# A helical minibinder against a streptococcal replication initiation protein

A tyrosine stands out from a beta strand of the replication initiation protein of Streptococcus, offering its broad ring to a binding partner. The site around it includes accessible strand backbone, a neighbouring helix and a positively charged loop.

Target sequence: RSQYYSFKLAELAQIKSKYAIVLMKIWEANRYKNQRVTTITGDLDEWQDWFLGDERRMAPAIFVRNCLKVGAEELESKLDVDIYLNVVKNGRKVVGYEMTITDNRQPTTAEIIQEAEKNSHQTDIYDYL

Starting minibinder, 80 residues: SIIELLYYTMKDIEEEYSGYEFSDDVNLARFILESVYEKYEKLKSSGKLTKKKFKMLAKNAENMFDAFVDALEEFLEENQ

The two are predicted to dock like this:
Amino acid sequence: RSQYYSFKLAELAQIKSKYAIVLMKIWEANRYKNQRVTTITGDLDEWQDWFLGDERRMAPAIFVRNCLKVGAEELESKLDVDIYLNVVKNGRKVVGYEMTITDNRQPTTAEIIQEAEKNSHQTDIYDYL
Amino acid sequence: SIIELLYYTMKDIEEEYSGYEFSDDVNLARFILESVYEKYEKLKSSGKLTKKKFKMLAKNAENMFDAFVDALEEFLEENQ
């Protein structure tokens, strides 16, 4: 499976709110392996469908305050991630949300190799000798 | 900082129109910009505000202030 570094059991055990759990599931479904930045876009109704299912709708602004902000703040406080929420507009009308999640947890193998290569380039063998 | 400028400008505009009940579109932009400002302040006060995080928050604040202005202009046109 391609679930390497998705979530550690200890990290999952810390998450308490259902909105943080839903957001974790949405994040995992949208991740590409080897990418540290995930962008999740959807219209206003899609996001409420993901978080609320068949529960009653709420005004988009209230949904942000009560659901998106709550979930994102819990994830940021308990995982090593950065979450940025923006809107998607058509003209002057807001029609959706765009959430960007940066995963700052363990570096990927590619990042480890790139860092090692950068360090070896800066370390001249003649300096060592 | 640009984040403080945009946030307090929004708050001044909000107070100027305090007799109005804003549309959901206006409130949406307000609430997200407020959240951006809160995150900026928390990171700054805790010493965790990096240059990279500041750039991301500043871009976020600019986008949300633009959305706030757009929504407010439409709201005011509808209430004249």

All structures here, and all verdicts on whether a mutation helped, hurt or left binding alone, were computed rather than measured.

In the starting design, the binder's helix 2 lay against the target helix carrying Ala61, Val64 and Arg65. Its helix 3 followed the target strand from Tyr84 to Val87 and reached the loop at Arg92. Each trial mutated the best design so far and was compared with it.

## Helix 3 and the Tyr84 strand

Trial 1 made the mutation K52E, at a binder lysine with no lasting contact with the target. The variant ranked better and was carried forward. The new glutamate formed a salt bridge with the target's Arg36, so the gain probably came from placing a complementary charge beside that arginine.

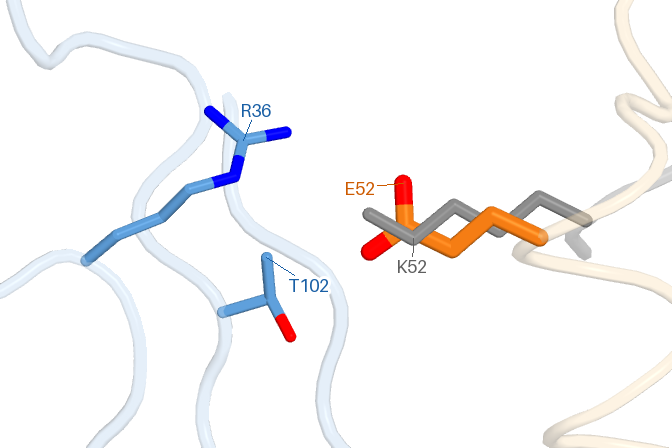
K52E near target Arg36 and Thr102, with the old side chain in gray, the new one in orange and target residues in blue. Only one of the repeated predictions is pictured each time, with dashes for its possible hydrogen bonds; the description keeps to bonds found in a majority of the models.

Trial 2 combined M56R and E77D. The binder's Met56 had rested on target Tyr84, and its Glu77 had paired with target Arg92. Predicted affinity fell sharply, and both mutations were dropped. Arg56 still lay against the tyrosine, but Asp77 had no steady partner, although binder Asp70 picked up a salt bridge to Arg92. The shorter acid may have lacked reach, or a charge may have suited the ring less than methionine did; the trial could not separate these effects.

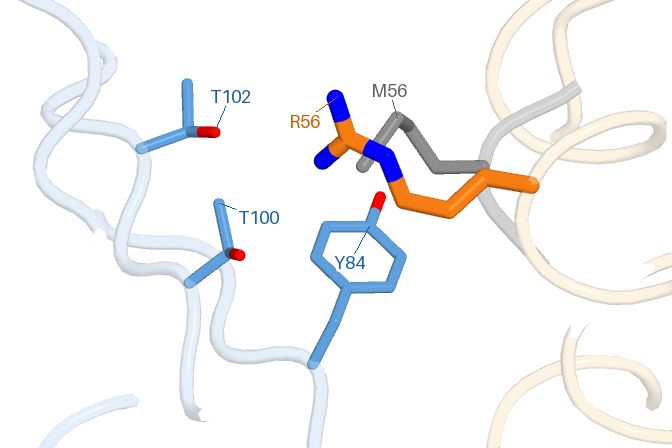
M56R beside target Tyr84, Thr100 and Thr102.

In trial 3, N60V and M64F were made together. Binder Asn60 had hydrogen bonded to the target's Leu85 backbone and to Asn86, while binder Met64 had touched target Asn86 and Val87. The pair was predicted to be strongly deleterious and was not kept. No reliable bound arrangement emerged, leaving no new contacts to inspect. Valine's side chain cannot hydrogen bond and a rigid phenylalanine might crowd the strand, so either could have been responsible.

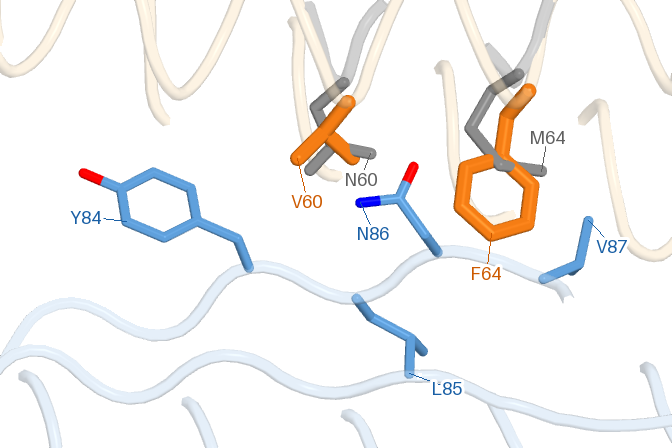
N60V and M64F, laid onto the earlier design's pose, along target Tyr84, Leu85, Asn86 and Val87.

Trial 4 changed the same asparagine, with its bonds to target Leu85 and Asn86, through N60S alone. Predicted affinity rose, making this the best design so far. Serine kept the bond to the Leu85 backbone and gave up the one to Asn86. Nearby, binder Asn63 traded its own hydrogen bond to Asn86 for one to the target's Val87 backbone, and binder Met56 reached target Thr100. A smaller polar residue plausibly let the helix settle better along the strand, outweighing a lost salt bridge between binder Glu73 and target Arg92.

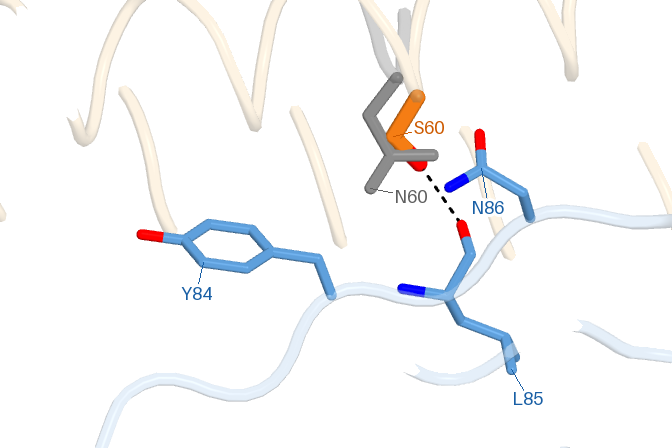
N60S facing target Tyr84, Leu85 and Asn86.

Trial 5, N63L, replaced the binder asparagine that now leaned on target Asn86 and bonded to the Val87 backbone. The variant ranked far worse, so Asn63 stayed. Leucine still touched Asn86 but could not make the backbone bond, and binder Ser60 switched from the target's Leu85 backbone to Asn86. This suggests that the strand's backbone needed polar partners, for which hydrophobic contact was a poor substitute.

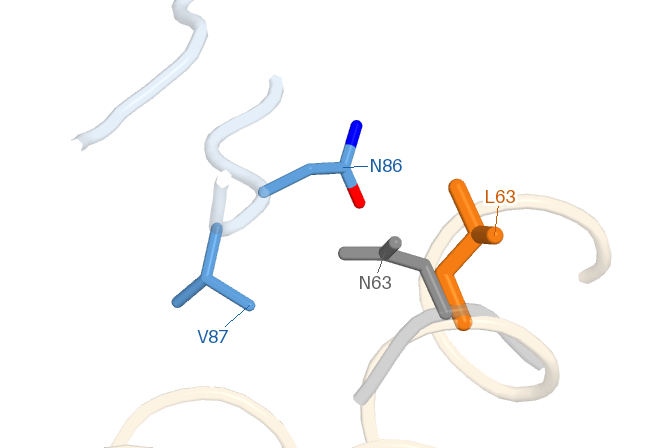
N63L next to target Asn86 and Val87.

## Around the target helix

Trial 6 introduced E38P in helix 2, where the binder's glutamate had formed a salt bridge with target Lys69 while sitting near the like charge of target Glu73. The mutation was predicted to destabilize the complex and was discarded. Proline made no persistent contact, and binder Glu74 lost its hold on target Arg92 and Lys93. Losing the Lys69 bridge, together with proline's tendency to distort helices, probably cost more than any relief from repulsion.

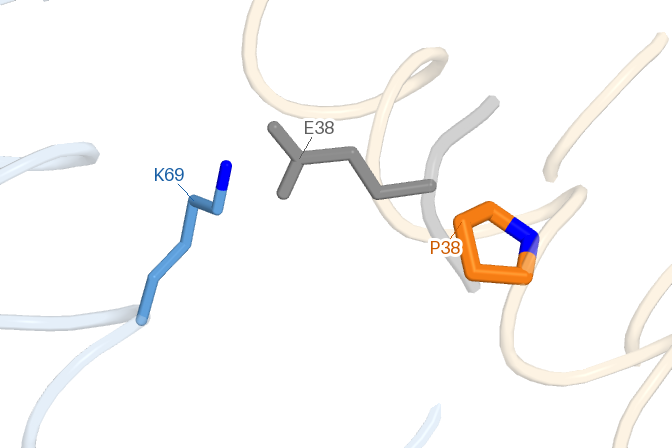
E38P opposite target Lys69.

Trial 7 paired L57K with E77R. Binder Leu57 had lain against target Tyr84, and binder Glu77 still bridged to target Arg92. A large fall in predicted affinity ruled the pair out, and the binder could not be placed with confidence. Lysine would put a charge into a hydrophobic contact, and arginine would face another arginine. Both are plausible penalties, but neither was tested alone.

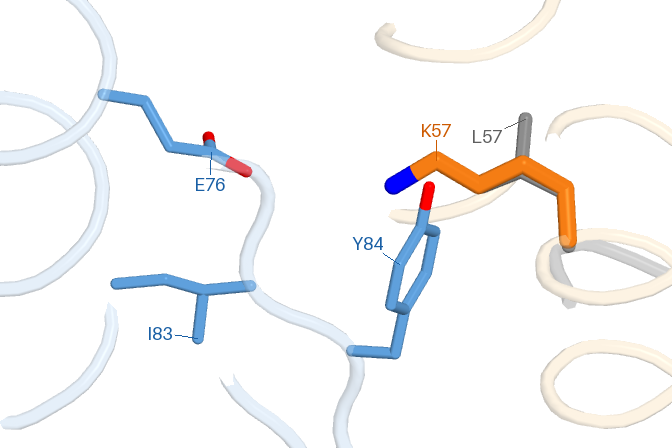
L57K, laid onto the earlier design's pose, near target Glu76, Ile83 and Tyr84.

Trial 8 tested F31L, at a binder phenylalanine that lay along target Arg65. It was predicted to be neutral, and Phe31 was retained. Leucine touched both Arg65 and Val64 of the target, while binder Ile32 lost contact with Val64 and binder Glu38 moved away from target Lys69 and Glu73. A smaller hydrophobic side chain apparently served about as well as the ring.

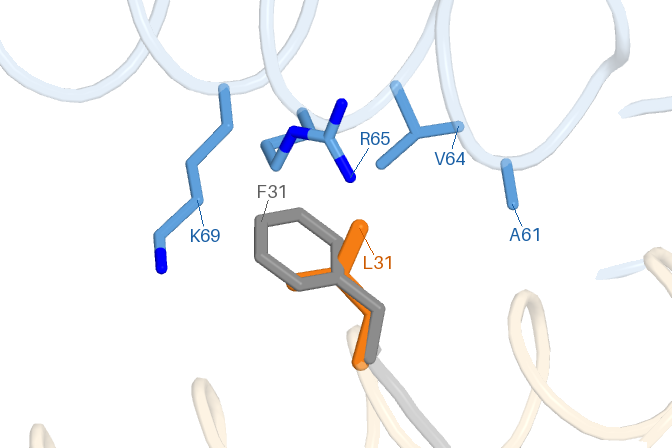
F31L among target Ala61, Val64, Arg65 and Lys69.

Trial 9 replaced that same ring beside target Arg65 through F31K. This was predicted to destabilize the complex greatly, and the best design so far was unchanged. The modelling gave no trustworthy pose. Since leucine had been tolerated, the likely problem was a positive charge in place of hydrophobic surface, close to the target's Arg65 and Lys69.

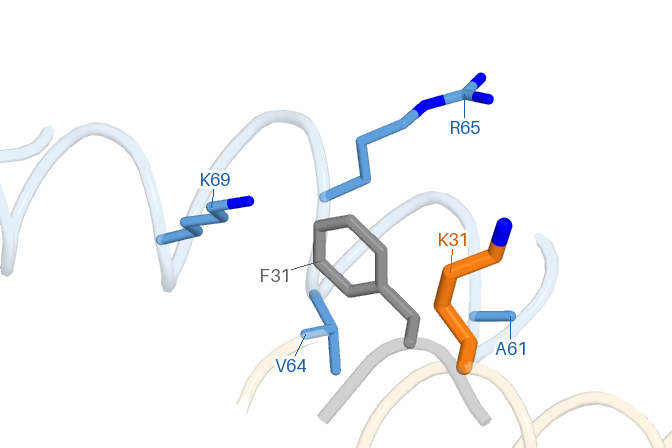
F31K with target Ala61, Val64, Arg65 and Lys69.

## The margins and centre of the site

Trial 10 brought together K53R and M64A. Binder Lys53 had touched target Asp82 and formed a salt bridge with it, and binder Met64 had rested against target Asn86 and Val87. The combination was predicted to be beneficial, and both mutations were carried forward. Arg53 kept the same interactions with Asp82, whereas Ala64 made no steady contact, so the contacts did not explain the gain. Arginine may have met the acid with better geometry, or alanine may have eased crowding and favored the helix.

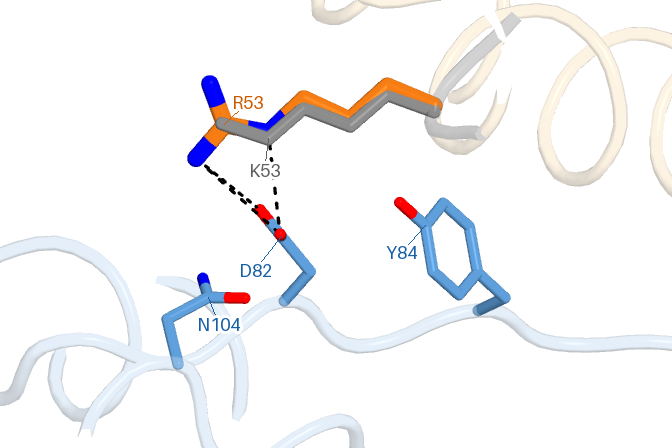
K53R beside target Asp82, Tyr84 and Asn104.

Trial 11 made D24I. The binder's aspartate had nestled against target Ala59, Pro60 and Ala61, hydrogen bonding to the Ala61 backbone. The design ranked worse and was set aside. Of those partners, isoleucine kept only Pro60. Backbone amides at the start of a helix lack their usual hydrogen bond partners, so aspartate probably capped the target helix in a way that a hydrocarbon could not.

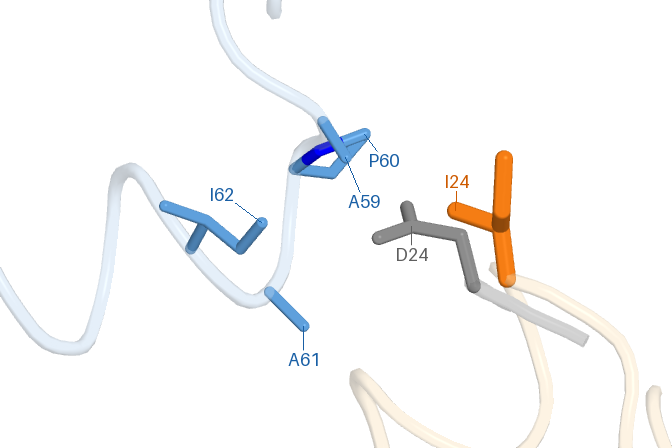
D24I at target Ala59, Pro60, Ala61 and Ile62.

Trial 12 joined S60N with A67L. Binder Ser60 had bonded to the target's Leu85 backbone, and binder Ala67 had only grazed target Val87, Lys89 and Val94. Predicted affinity fell, and neither mutation was adopted. Asn60 bonded to both Leu85 and Asn86 of the target, and Leu67 pressed against Val87 and Val94. Helix 2, however, exchanged several contacts and lost the salt bridge from its Asp25 to target Lys93, hinting that added bulk had shifted the binder. Undoing trial 4 could account for the decline, so leucine's own effect remained unknown.

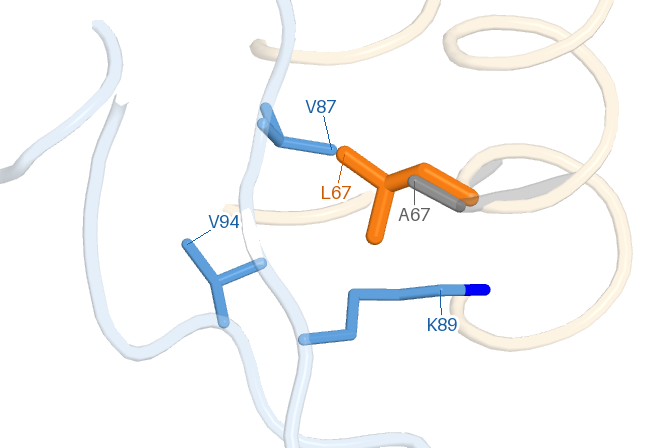
A67L facing target Val87, Lys89 and Val94.

In trial 13, I32W replaced a binder isoleucine that touched target Leu85. The mutation was predicted to be highly deleterious and was rejected. Tryptophan contacted target Val64 and Leu85 and even hydrogen bonded to the Leu85 backbone, but binder Asp24 lost its contacts with target Ala59 and Ala61, including the backbone bond. The large ring probably levered that end of helix 2 away, making local gains at the expense of the wider fit.

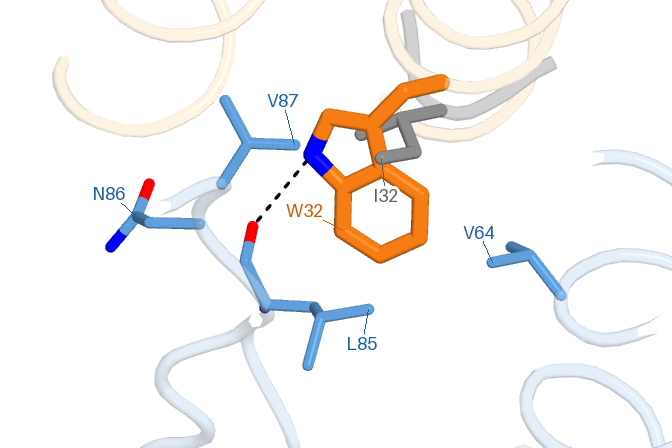
I32W beside target Val64, Leu85, Asn86 and Val87.

Trial 14 tried M56F, where the binder's methionine lay across target Tyr84 and Thr100. Predicted affinity was essentially unchanged, and Met56 remained. Phenylalanine kept both partners and added target Thr102, while binder Lys39 gained a salt bridge to target Asp82. This surface seemed to accept either hydrophobic side chain, with no evident reward for the extra contacts.

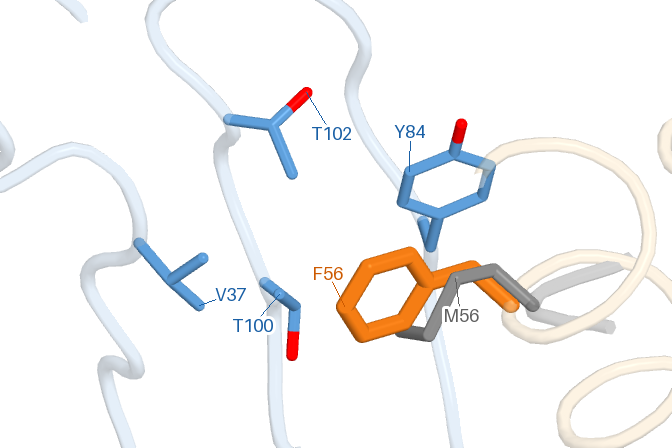
M56F near target Val37, Tyr84, Thr100 and Thr102.

Trial 15, D70M, altered a binder aspartate that paired with target Lys89 and touched Arg92. The variant ranked about the same and was not carried forward. Methionine lay against both of those target residues, and binder Asp66 took over the salt bridge to Lys89. The neighbouring acid may have compensated for the missing charge.

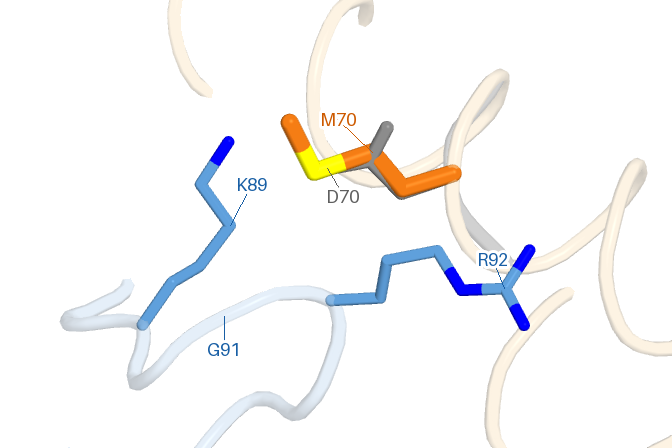
D70M by target Lys89, Gly91 and Arg92.

Trial 16 combined F31L with R53Q. Binder Phe31 had contacted target Ala61 and Arg65, and binder Arg53 had held the salt bridge to target Asp82. The pair ranked far worse and was dropped. Leu31 kept the ring's partners and added target Val64, Gln53 made only a hydrogen bond to Asp82, and binder Asp24 came away from target Ala59 and Ala61. Because F31L alone had been neutral, the lost charge at position 53 was the likelier cause, although trial 8 had used an earlier design and the mutations might have interacted.

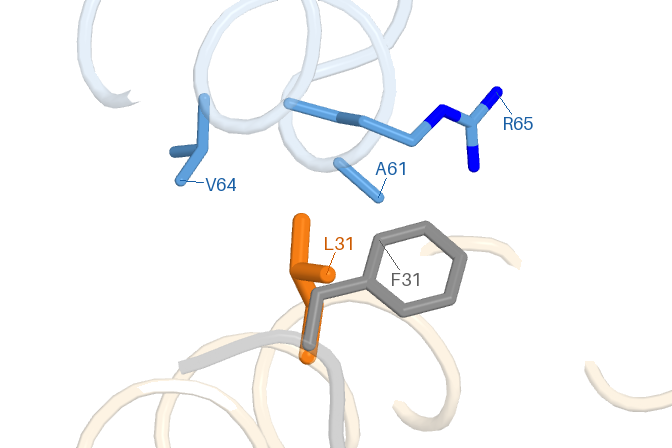
F31L against target Ala61, Val64 and Arg65.

## The whole interface

The overall best design came from trial 10 and carried K52E, K53R, N60S and M64A. It ranked far better than the start, and its interface was predicted with confidence.

Final sequence: SIIELLYYTMKDIEEEYSGYEFSDDVNLARFILESVYEKYEKLKSSGKLTKERFKMLAKSAENAFDAFVDALEEFLEENQ

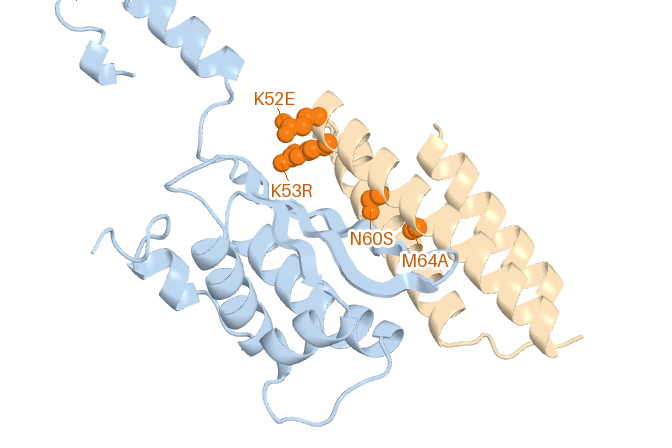
The final complex, with the target in pale blue, the binder in pale orange and side chains that differ from the start as orange spheres.

Against this target, the predictions favored compact polar side chains that meet its backbone: binder Asp24 at target Ala61, Ser60 at target Leu85 and Asn63 at target Val87. Hydrophobic residues filled in around these, with binder Leu28, Phe31 and Ile32 along the target's helix and strand, and binder Met56 and Leu57 on target Tyr84. Leucine at binder position 31 and phenylalanine at 56 were each tolerated alone, and position 64 needed no large side chain.

At the margins, the predictions favored complementary charge: an acid at binder position 52 for target Arg36, a base at 53 for target Asp82, and glutamates at 38 and 77 for target Lys69 and Arg92. The evidence for positions 53 and 77 came only from paired mutations, and the charge at 70 was dispensable. The models argued against putting positive charge into the hydrophobic contacts, proline into helix 2 or tryptophan at position 32, and against trading a hydrogen bond to the target's backbone for hydrophobic contact.